Scientist: The starting design is a nanobody against an HTH luxR-type domain-containing protein from Enterobacterales.

The target sequence is: MQAFFSYDFTPYREVFPELPDAQLKTFVLYGQFYKVENIALKLDISVTTVYEHLNRVKEKHNITSLFELRLMFSSRTECHLLRKIDALLNI

The starting nanobody is: EVKLVESGGGLVQPGGSLRLSCAASGSSYRLHVMGWYRQTPGKQRDLVADILTSGSAYYGDSVKGRFTISRDNTKNTVYLQMNSLKPEDTAVYYCYGIRDPDNFYWGQGTQVTVSS

Predicted complex (target, then binder):
Amino acid sequence: MQAFFSYDFTPYREVFPELPDAQLKTFVLYGQFYKVENIALKLDISVTTVYEHLNRVKEKHNITSLFELRLMFSSRTECHLLRKIDALLNI
Amino acid sequence: EVKLVESGGGLVQPGGSLRLSCAASGSSYRLHVMGWYRQTPGKQRDLVADILTSGSAYYGDSVKGRFTISRDNTKNTVYLQMNSLKPEDTAVYYCYGIRDPDNFYWGQGTQVTVSS
Repeated sequence: MQAFFSYDFTPYREVFPELPDAQLKTFVLYGQFYKVENIALKLDISVTTVYEHLNRVKEKHNITSLFELRLMFSSRTECHLLRKIDALLNI
Repeated sequence: EVKLVESGGGLVQPGGSLRLSCAASGSSYRLHVMGWYRQTPGKQRDLVADILTSGSAYYGDSVKGRFTISRDNTKNTVYLQMNSLKPEDTAVYYCYGIRDPDNFYWGQGTQVTVSS
């Protein structure tokens, strides 16, 4: 996974339109398996704030574990990509 | 099970200093993050500062250069040295600790009042 992709959040706004910008950025990096310390550095926020954002995403989606957060990230991202492929192939 | 106890609050004149302490008891492991937030009546809470087990610290913009956070990992204790205090710093200061994203702990709060 290239670092440029991790910092361009524009494609993910379509995948997760329900998330405010700050929560989206934190969640996308978390879904890409960055450690919370690195997320904090990249976004210039505290590790406390990273944890708070992830909890808000959990609450919004009624998710009880961090594993399910990453599962949701992977599942929705993949589904969105497949739908875009279908649209391009006119099926 | 984990209990956080704050101390060191009080009344101080503008330009003065206070040192807050917060000890975590009931735990045999270190908390990844320890820190302070503050609540002023009628406002949303403010993240003041936090510090990781590594010693890496983060400061809110309004306190940078005036406040210093430190921790003693062997005592599970966090300290906040507050210098050059302003009336705007008047608030209830809450200690908190985070072991992991599912385990957040909060103290009861200690009042800090800065007035002439």

How does it sit?

Colleague: The structures and binding outcomes here all come from computational prediction, not measurement. Numbering runs sequentially along each chain, without an antibody scheme.

The binder's Asp50 in CDR2 and Tyr96 in CDR3 hydrogen-bond to target Thr48. In CDR1, His32 hydrogen-bonds to target Glu37 and Tyr51. Binder Val33, Leu52 and Tyr58 cover the target's Ile45 to Val47 stretch, while binder Ile98, Pro101 and Phe104 gather around target Tyr51. Binder Asp102 forms a salt bridge with target Lys58.

Scientist: Does changing the binder by p.Arg99Thr sacrifice binding strength?

Colleague: No, predicted strength is about the same. Neither side chain at this CDR3 position makes a steady target contact. The starting design remains the current lead.

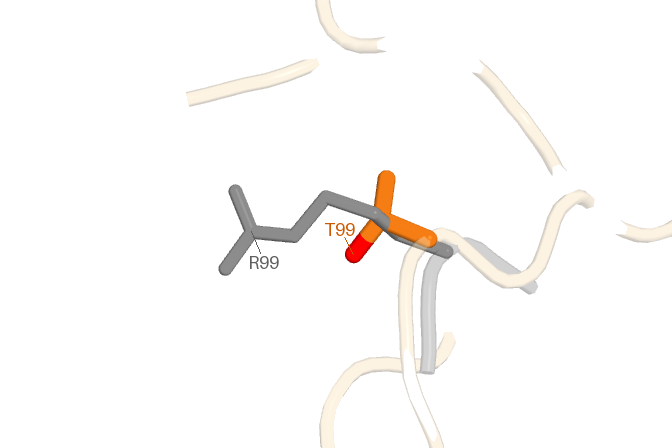
The p.Arg99Thr site, with the old side chain gray and the new one orange; target residues, blue in close-ups, are too distant to appear. These views use one predicted model apiece and draw its polar contacts as dashes; a bond that most other predictions lack is treated as absent in the text.

Scientist: Is p.Phe104Trp likely to make the binder stickier?

Colleague: Yes, it is predicted to be stickier. In CDR3, phenylalanine lies against target Tyr51 and Asn55, whereas tryptophan spans Thr48, Tyr51 and Glu52. Its larger ring probably covers this helix face better. Binder framework Tyr37 also reaches target Thr48, and binder Pro101 gains a backbone hydrogen bond to target Asn55. This becomes the current lead.

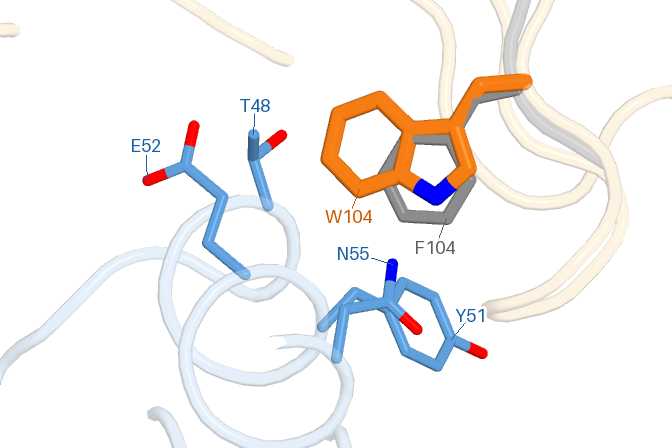
The p.Phe104Trp change beside target Thr48, Tyr51, Glu52 and Asn55.

Scientist: Does binding survive p.Leu52Thr with p.Ser56Leu intact?

Colleague: Yes, and predicted binding improves. In CDR2, Thr52 keeps leucine's contact with target Val47 while adding packing and a hydrogen bond to Glu37. Leu56 rests on target Glu37 and Leu41, where serine had no steady contact. Binder Ser54 also gains a hydrogen bond to target Glu37. Hydroxyl donors suit that carboxylate, but neither change can take the credit alone. Both enter the current lead.

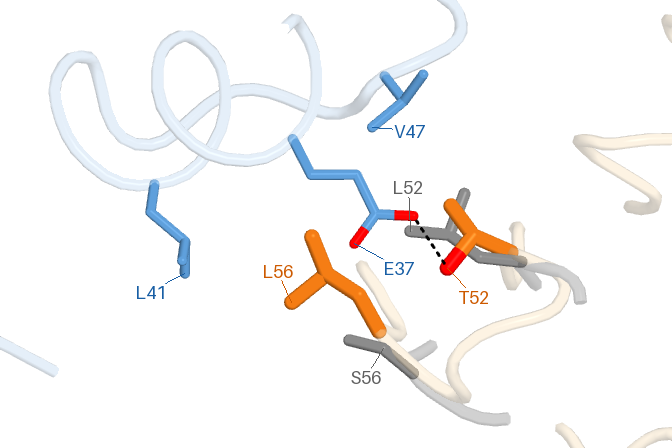
The p.Leu52Thr and p.Ser56Leu changes with target Glu37, Leu41 and Val47.

Scientist: Explain what p.Asp50His with p.Leu56His does to binding.

Colleague: The pair severely impairs predicted binding, and no reliable pose emerges. It replaces the aspartate that hydrogen-bonds to the backbone and side chain of target Thr48, and the leucine lying on target Glu37 and Leu41. Either loss could matter.

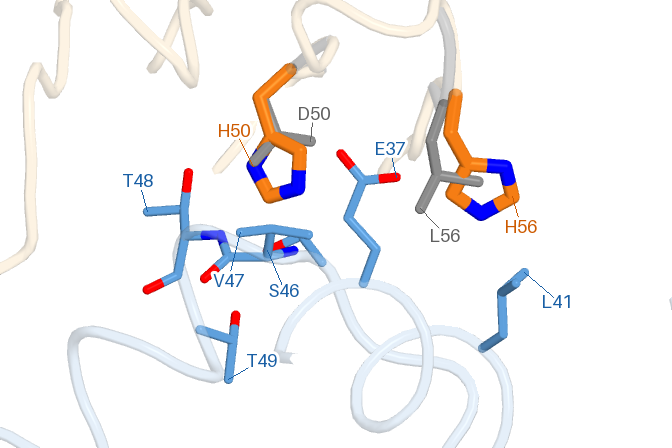
The p.Asp50His and p.Leu56His changes overlaid on the earlier pose, near target Glu37, Leu41 and Thr48.

Scientist: Describe the consequence of p.Leu56Ile with p.Tyr58Arg.

Colleague: Decline, predicted to be large. Isoleucine loses leucine's hold on target Glu37 and Leu41, and arginine meets target Ser46 and Thr48 where tyrosine met Ile45 and Ser46. Binder His32 gains some packing, but binder Thr52 releases target Glu37, and binder Asp50 loses its bond to the target's Thr48 backbone. Together the changes seem to unseat CDR2.

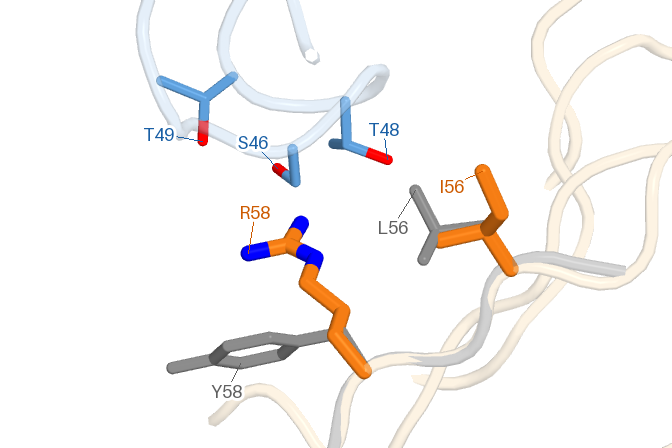
The p.Leu56Ile and p.Tyr58Arg changes near target Ser46, Thr48 and Thr49, with the old binder overlaid on the new pose.

Scientist: Pick the word for binding with p.Asp50Arg: stronger or weaker?

Colleague: Weaker, by a wide predicted margin, with no dependable pose. A long, positive side chain presumably cannot replace the compact carboxylate that accepts hydrogen bonds from target Thr48.

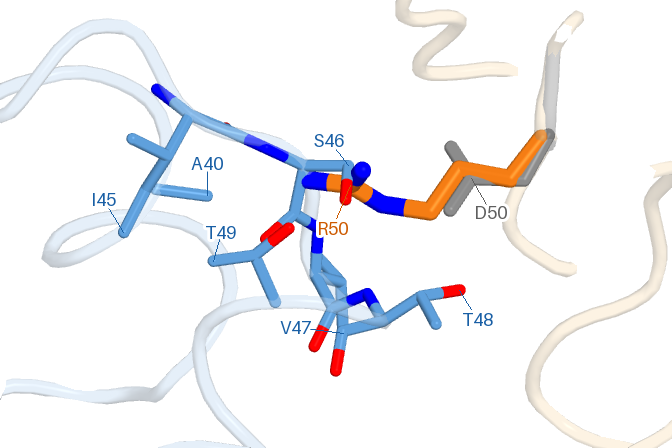
The p.Asp50Arg change overlaid on the earlier pose, near target Ser46, Val47, Thr48 and Thr49.

Scientist: Does p.Trp104Phe sacrifice binding strength?

Colleague: Yes, predicted strength falls. Tryptophan touches target Thr48, Tyr51 and Glu52, while the restored phenylalanine keeps only Glu52. That supports the idea that the broader ring fits better, and tryptophan stays.

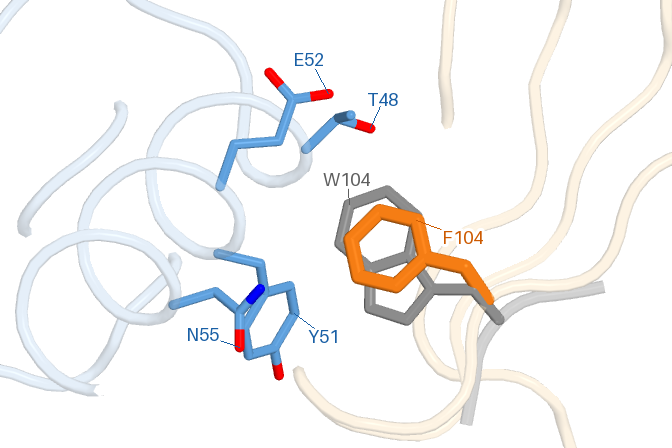
The p.Trp104Phe change beside target Thr48, Tyr51, Glu52 and Asn55.

Scientist: Is p.Tyr96Ser with p.Trp104Lys likely to make the binder stickier?

Colleague: No, it is expected to be far less sticky. Serine loses tyrosine's hydrogen bond and packing with target Thr48. Lysine trades tryptophan's broad contact for a salt bridge to target Glu52, and binder Asp50 loses its bond to the target backbone. The new charge pair apparently cannot make up for the missing rings.

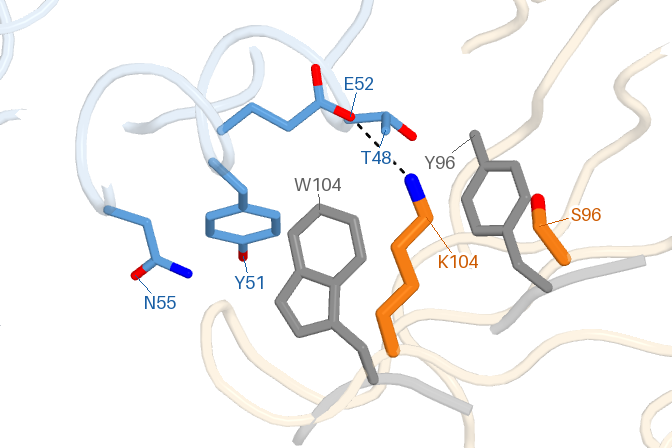
The p.Tyr96Ser and p.Trp104Lys changes with target Thr48, Tyr51, Glu52 and Asn55.

Scientist: Does binding survive p.Thr52His with p.Tyr58Asn intact?

Colleague: No, predicted binding weakens greatly, and the pose is too uncertain to read. Threonine's fit against target Glu37 and Val47 may be missed, as may tyrosine's against Ile45 and Ser46, but this trial cannot separate them.

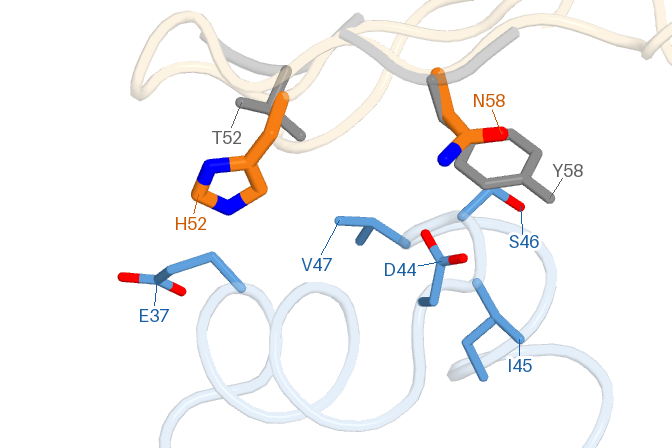
The p.Thr52His and p.Tyr58Asn changes near target Glu37, Ile45, Ser46 and Val47.

Scientist: Explain what p.Tyr96Phe with p.Ile98Tyr does.

Colleague: It sharply impairs modelled binding. Without its hydroxyl, Phe96 only grazes target Thr48. Tyr98 hydrogen-bonds to that threonine in place of isoleucine's packing, and still touches target Tyr51. However, binder His32 loses its bonds to target Glu37 and Tyr51, and binder Val33 leaves target Val47. Relocating the hydroxyl onto a bulkier neighbour may disturb how CDR1 sits.

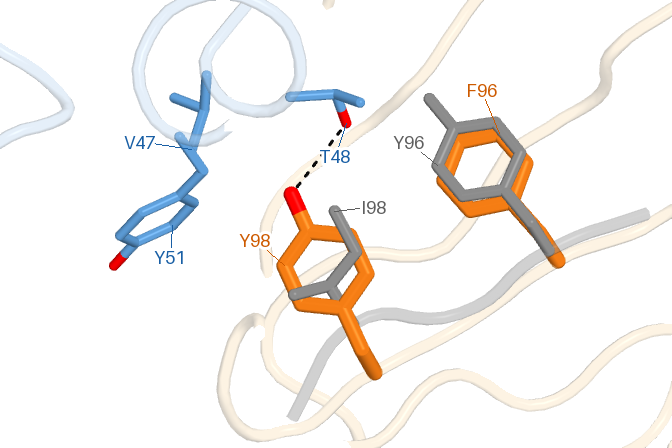
The p.Tyr96Phe and p.Ile98Tyr changes with target Val47, Thr48 and Tyr51.

Scientist: Give me a verdict on the consequence of p.Tyr58Pro.

Colleague: Decline, and a steep one in the prediction. Proline keeps the contact with target Ser46 but loses Ile45, and binder Val33 comes away from target Tyr51. It lacks tyrosine's reach and may also distort the backbone.

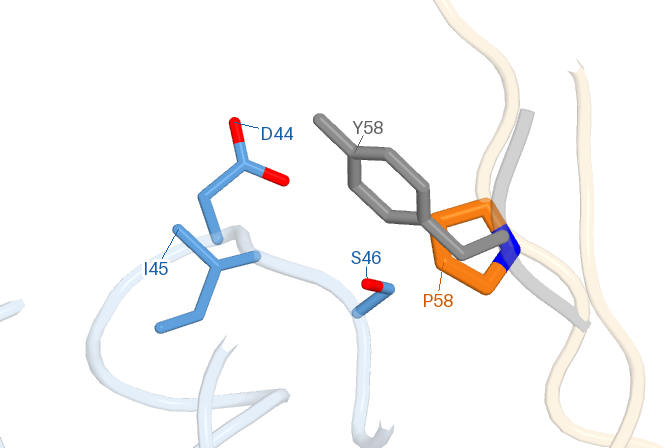
The p.Tyr58Pro change beside target Asp44, Ile45 and Ser46.

Scientist: Stronger or weaker with p.Thr52Asp?

Colleague: Much weaker, as computed. Threonine donates a hydrogen bond to target Glu37, whereas aspartate puts a negative charge beside it. Repulsion is the likely cause, especially as binder Ser54 and Leu56 also lose that glutamate.

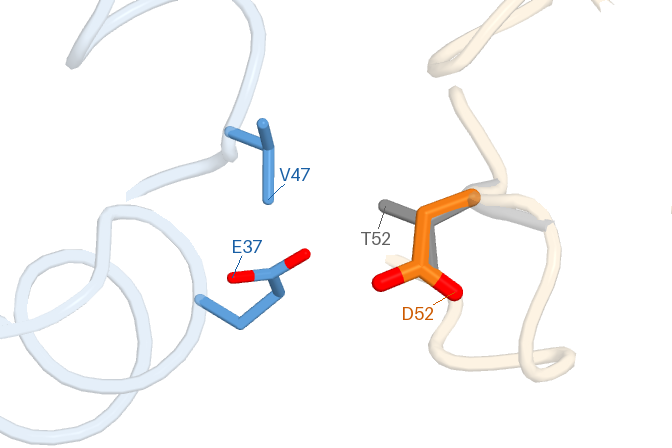
The p.Thr52Asp change with target Glu37 and Val47.

Scientist: Does p.Tyr29Phe with p.Asp102Asn sacrifice binding strength?

Colleague: Yes, a great deal of predicted strength. Asparagine reduces the salt bridge with target Lys58 to a hydrogen bond. Position 29 in CDR1 has no steady target contact with either ring, yet binder His32 loses its bonds to target Glu37 and Tyr51, and its packing on the latter. This trial alone cannot apportion the loss.

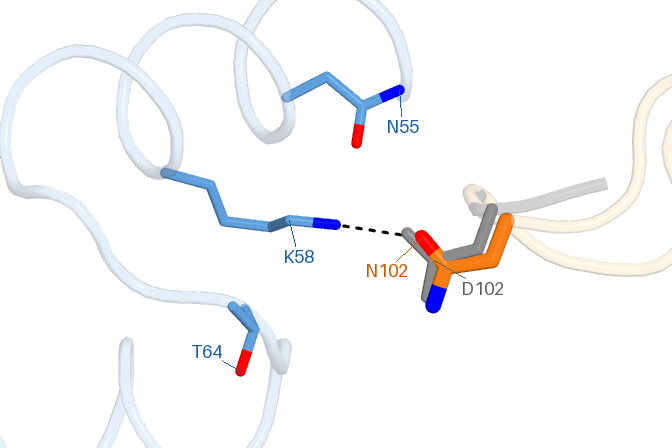
The p.Asp102Asn change near target Asn55, Lys58 and Thr64.

Scientist: Is p.Pro101Gly likely to make the binder stickier?

Colleague: Yes, stickier according to the prediction. Glycine gives up proline's packing against target Tyr51 and Leu66 but keeps the backbone hydrogen bond to Asn55. Those contacts do not explain the gain. Perhaps a more flexible CDR3 lets neighbouring Asp102 settle better. The change joins the current lead.

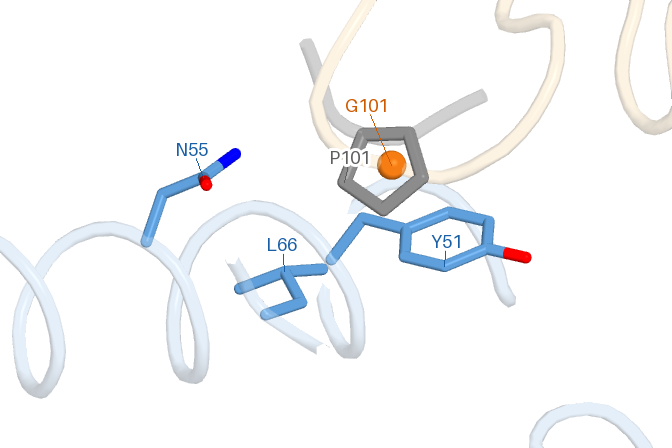
The p.Pro101Gly change beside target Tyr51, Asn55 and Leu66.

Scientist: Does binding survive p.Asp50Ile with p.Asp102Glu intact?

Colleague: No, it is predicted to weaken drastically, leaving no trustworthy pose. In the current lead, Asp102 pairs with target Lys58, nestles against Ser65 and Leu66, and hydrogen-bonds to the Leu66 backbone. Glutamate keeps the charge but is longer, while isoleucine's side chain cannot hydrogen-bond to target Thr48. Either could contribute.

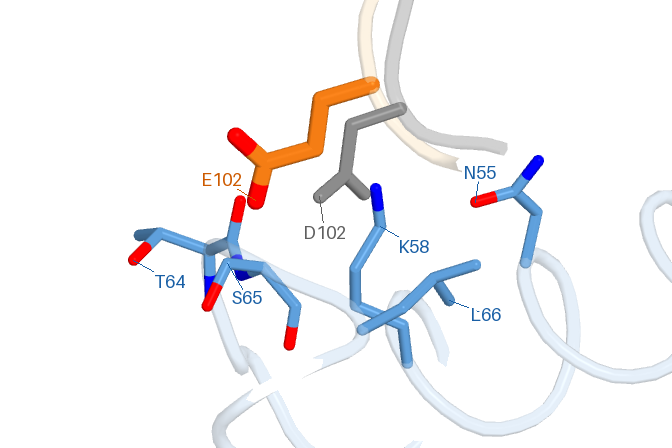
The p.Asp102Glu change overlaid on the earlier pose, near target Lys58, Ser65 and Leu66.

Scientist: Explain what p.Ser54Tyr with p.Asp102Tyr does.

Colleague: It greatly impairs predicted binding. Tyr54 merely brushes target Glu37, so serine's hydrogen bond disappears, and the one from binder Thr52 goes too. Tyr102 retains the contacts with target Ser65 and Leu66 but loses the Lys58 salt bridge. Together, the bulky rings seem poor substitutes for small polar partners.

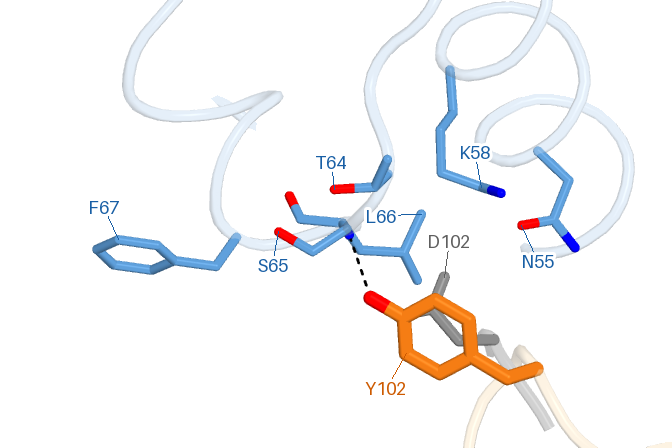
The p.Asp102Tyr change near target Lys58, Ser65 and Leu66.

Scientist: What is the consequence of p.Ala57Ile with p.Arg99Thr?

Colleague: None, as predicted binding is about equal. Neither residue at binder position 57 steadily touches the target, and Thr99 only skims target Tyr51. Binder Gly101 loses its bond to target Asn55, while binder Asp102 gains one there and meets target Tyr51, which may compensate. Neither change is kept.

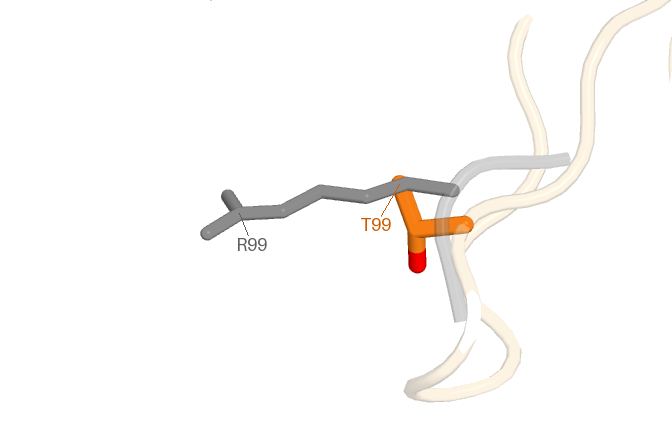
The p.Arg99Thr site, with no target residue near enough to draw.

Scientist: Stronger or weaker with p.Tyr29Phe alone?

Colleague: Far weaker in the prediction. Neither ring holds a steady target contact, but binder His32 again loses its interactions with target Glu37 and Tyr51. The tyrosine hydroxyl may support the shape of CDR1. This change could therefore account for the earlier paired loss, leaving the cost of p.Asp102Asn unknown.

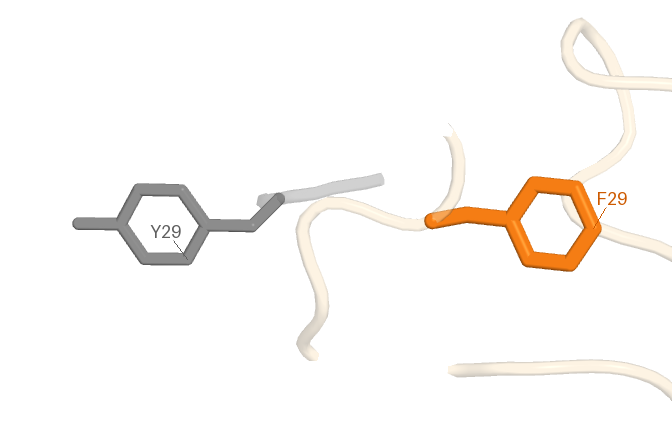
The p.Tyr29Phe site, with the old binder overlaid on the new pose and no target residue near enough to draw.

Scientist: Does p.Asp50Gly sacrifice binding strength?

Colleague: Yes, predicted strength drops sharply, and no convincing pose forms. Glycine has no side chain to crowd the interface, so bulk alone cannot explain the results at this position. What glycine, arginine, histidine and isoleucine all lack is the carboxylate that bonds to target Thr48, making its loss the likeliest common cause.

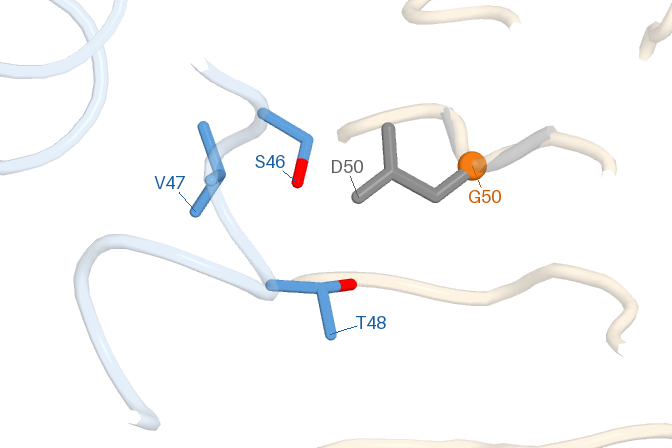
The p.Asp50Gly change overlaid on the earlier pose, near target Ser46, Val47 and Thr48.

Scientist: Which design comes out best overall?

Colleague: The one carrying p.Leu52Thr, p.Ser56Leu, p.Pro101Gly and p.Phe104Trp. Its predicted binding is far better than the starting design's, and its interface is modelled with confidence.

Its sequence is: EVKLVESGGGLVQPGGSLRLSCAASGSSYRLHVMGWYRQTPGKQRDLVADITTSGLAYYGDSVKGRFTISRDNTKNTVYLQMNSLKPEDTAVYYCYGIRDGDNWYWGQGTQVTVSS

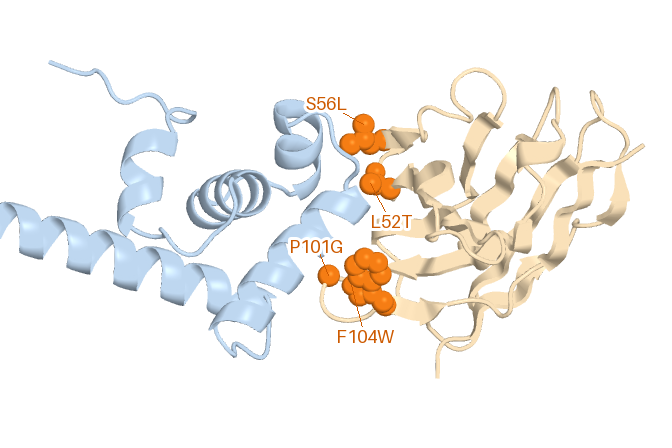
The whole final complex, with the target pale blue, the binder pale orange and side chains that differ from the start as orange spheres.

Scientist: So what does this target want from a binder?

Colleague: The predictions favor a grip centred on target Thr48, with binder Asp50 accepting hydrogen bonds from it and binder Tyr96 adding a hydroxyl and a ring. Binder Ile98 and a broad tryptophan at 104 cover target Thr48 and Tyr51, while binder Tyr58 lies across target Ile45 and Ser46.

Around target Glu37, they favor hydrogen-bond donors, namely binder His32, Thr52 and Ser54, with Leu56 packed alongside. In CDR3, they favor glycine at 101 beside an aspartate at 102 that pairs with target Lys58. The preferences at binder positions 54, 56, 96, 98 and 102 come from combined changes, and His32's role is inferred from contacts, so these are less certain.

They argue against replacing binder Asp50, placing negative charge beside target Glu37, or shrinking the binder's rings at 58 and 104. Binder positions 57 and 99 tolerate the changes tried, but a lack of contact does not make a position free to vary: binder Tyr29 has no steady target contact, and the predictions strongly favor keeping its hydroxyl.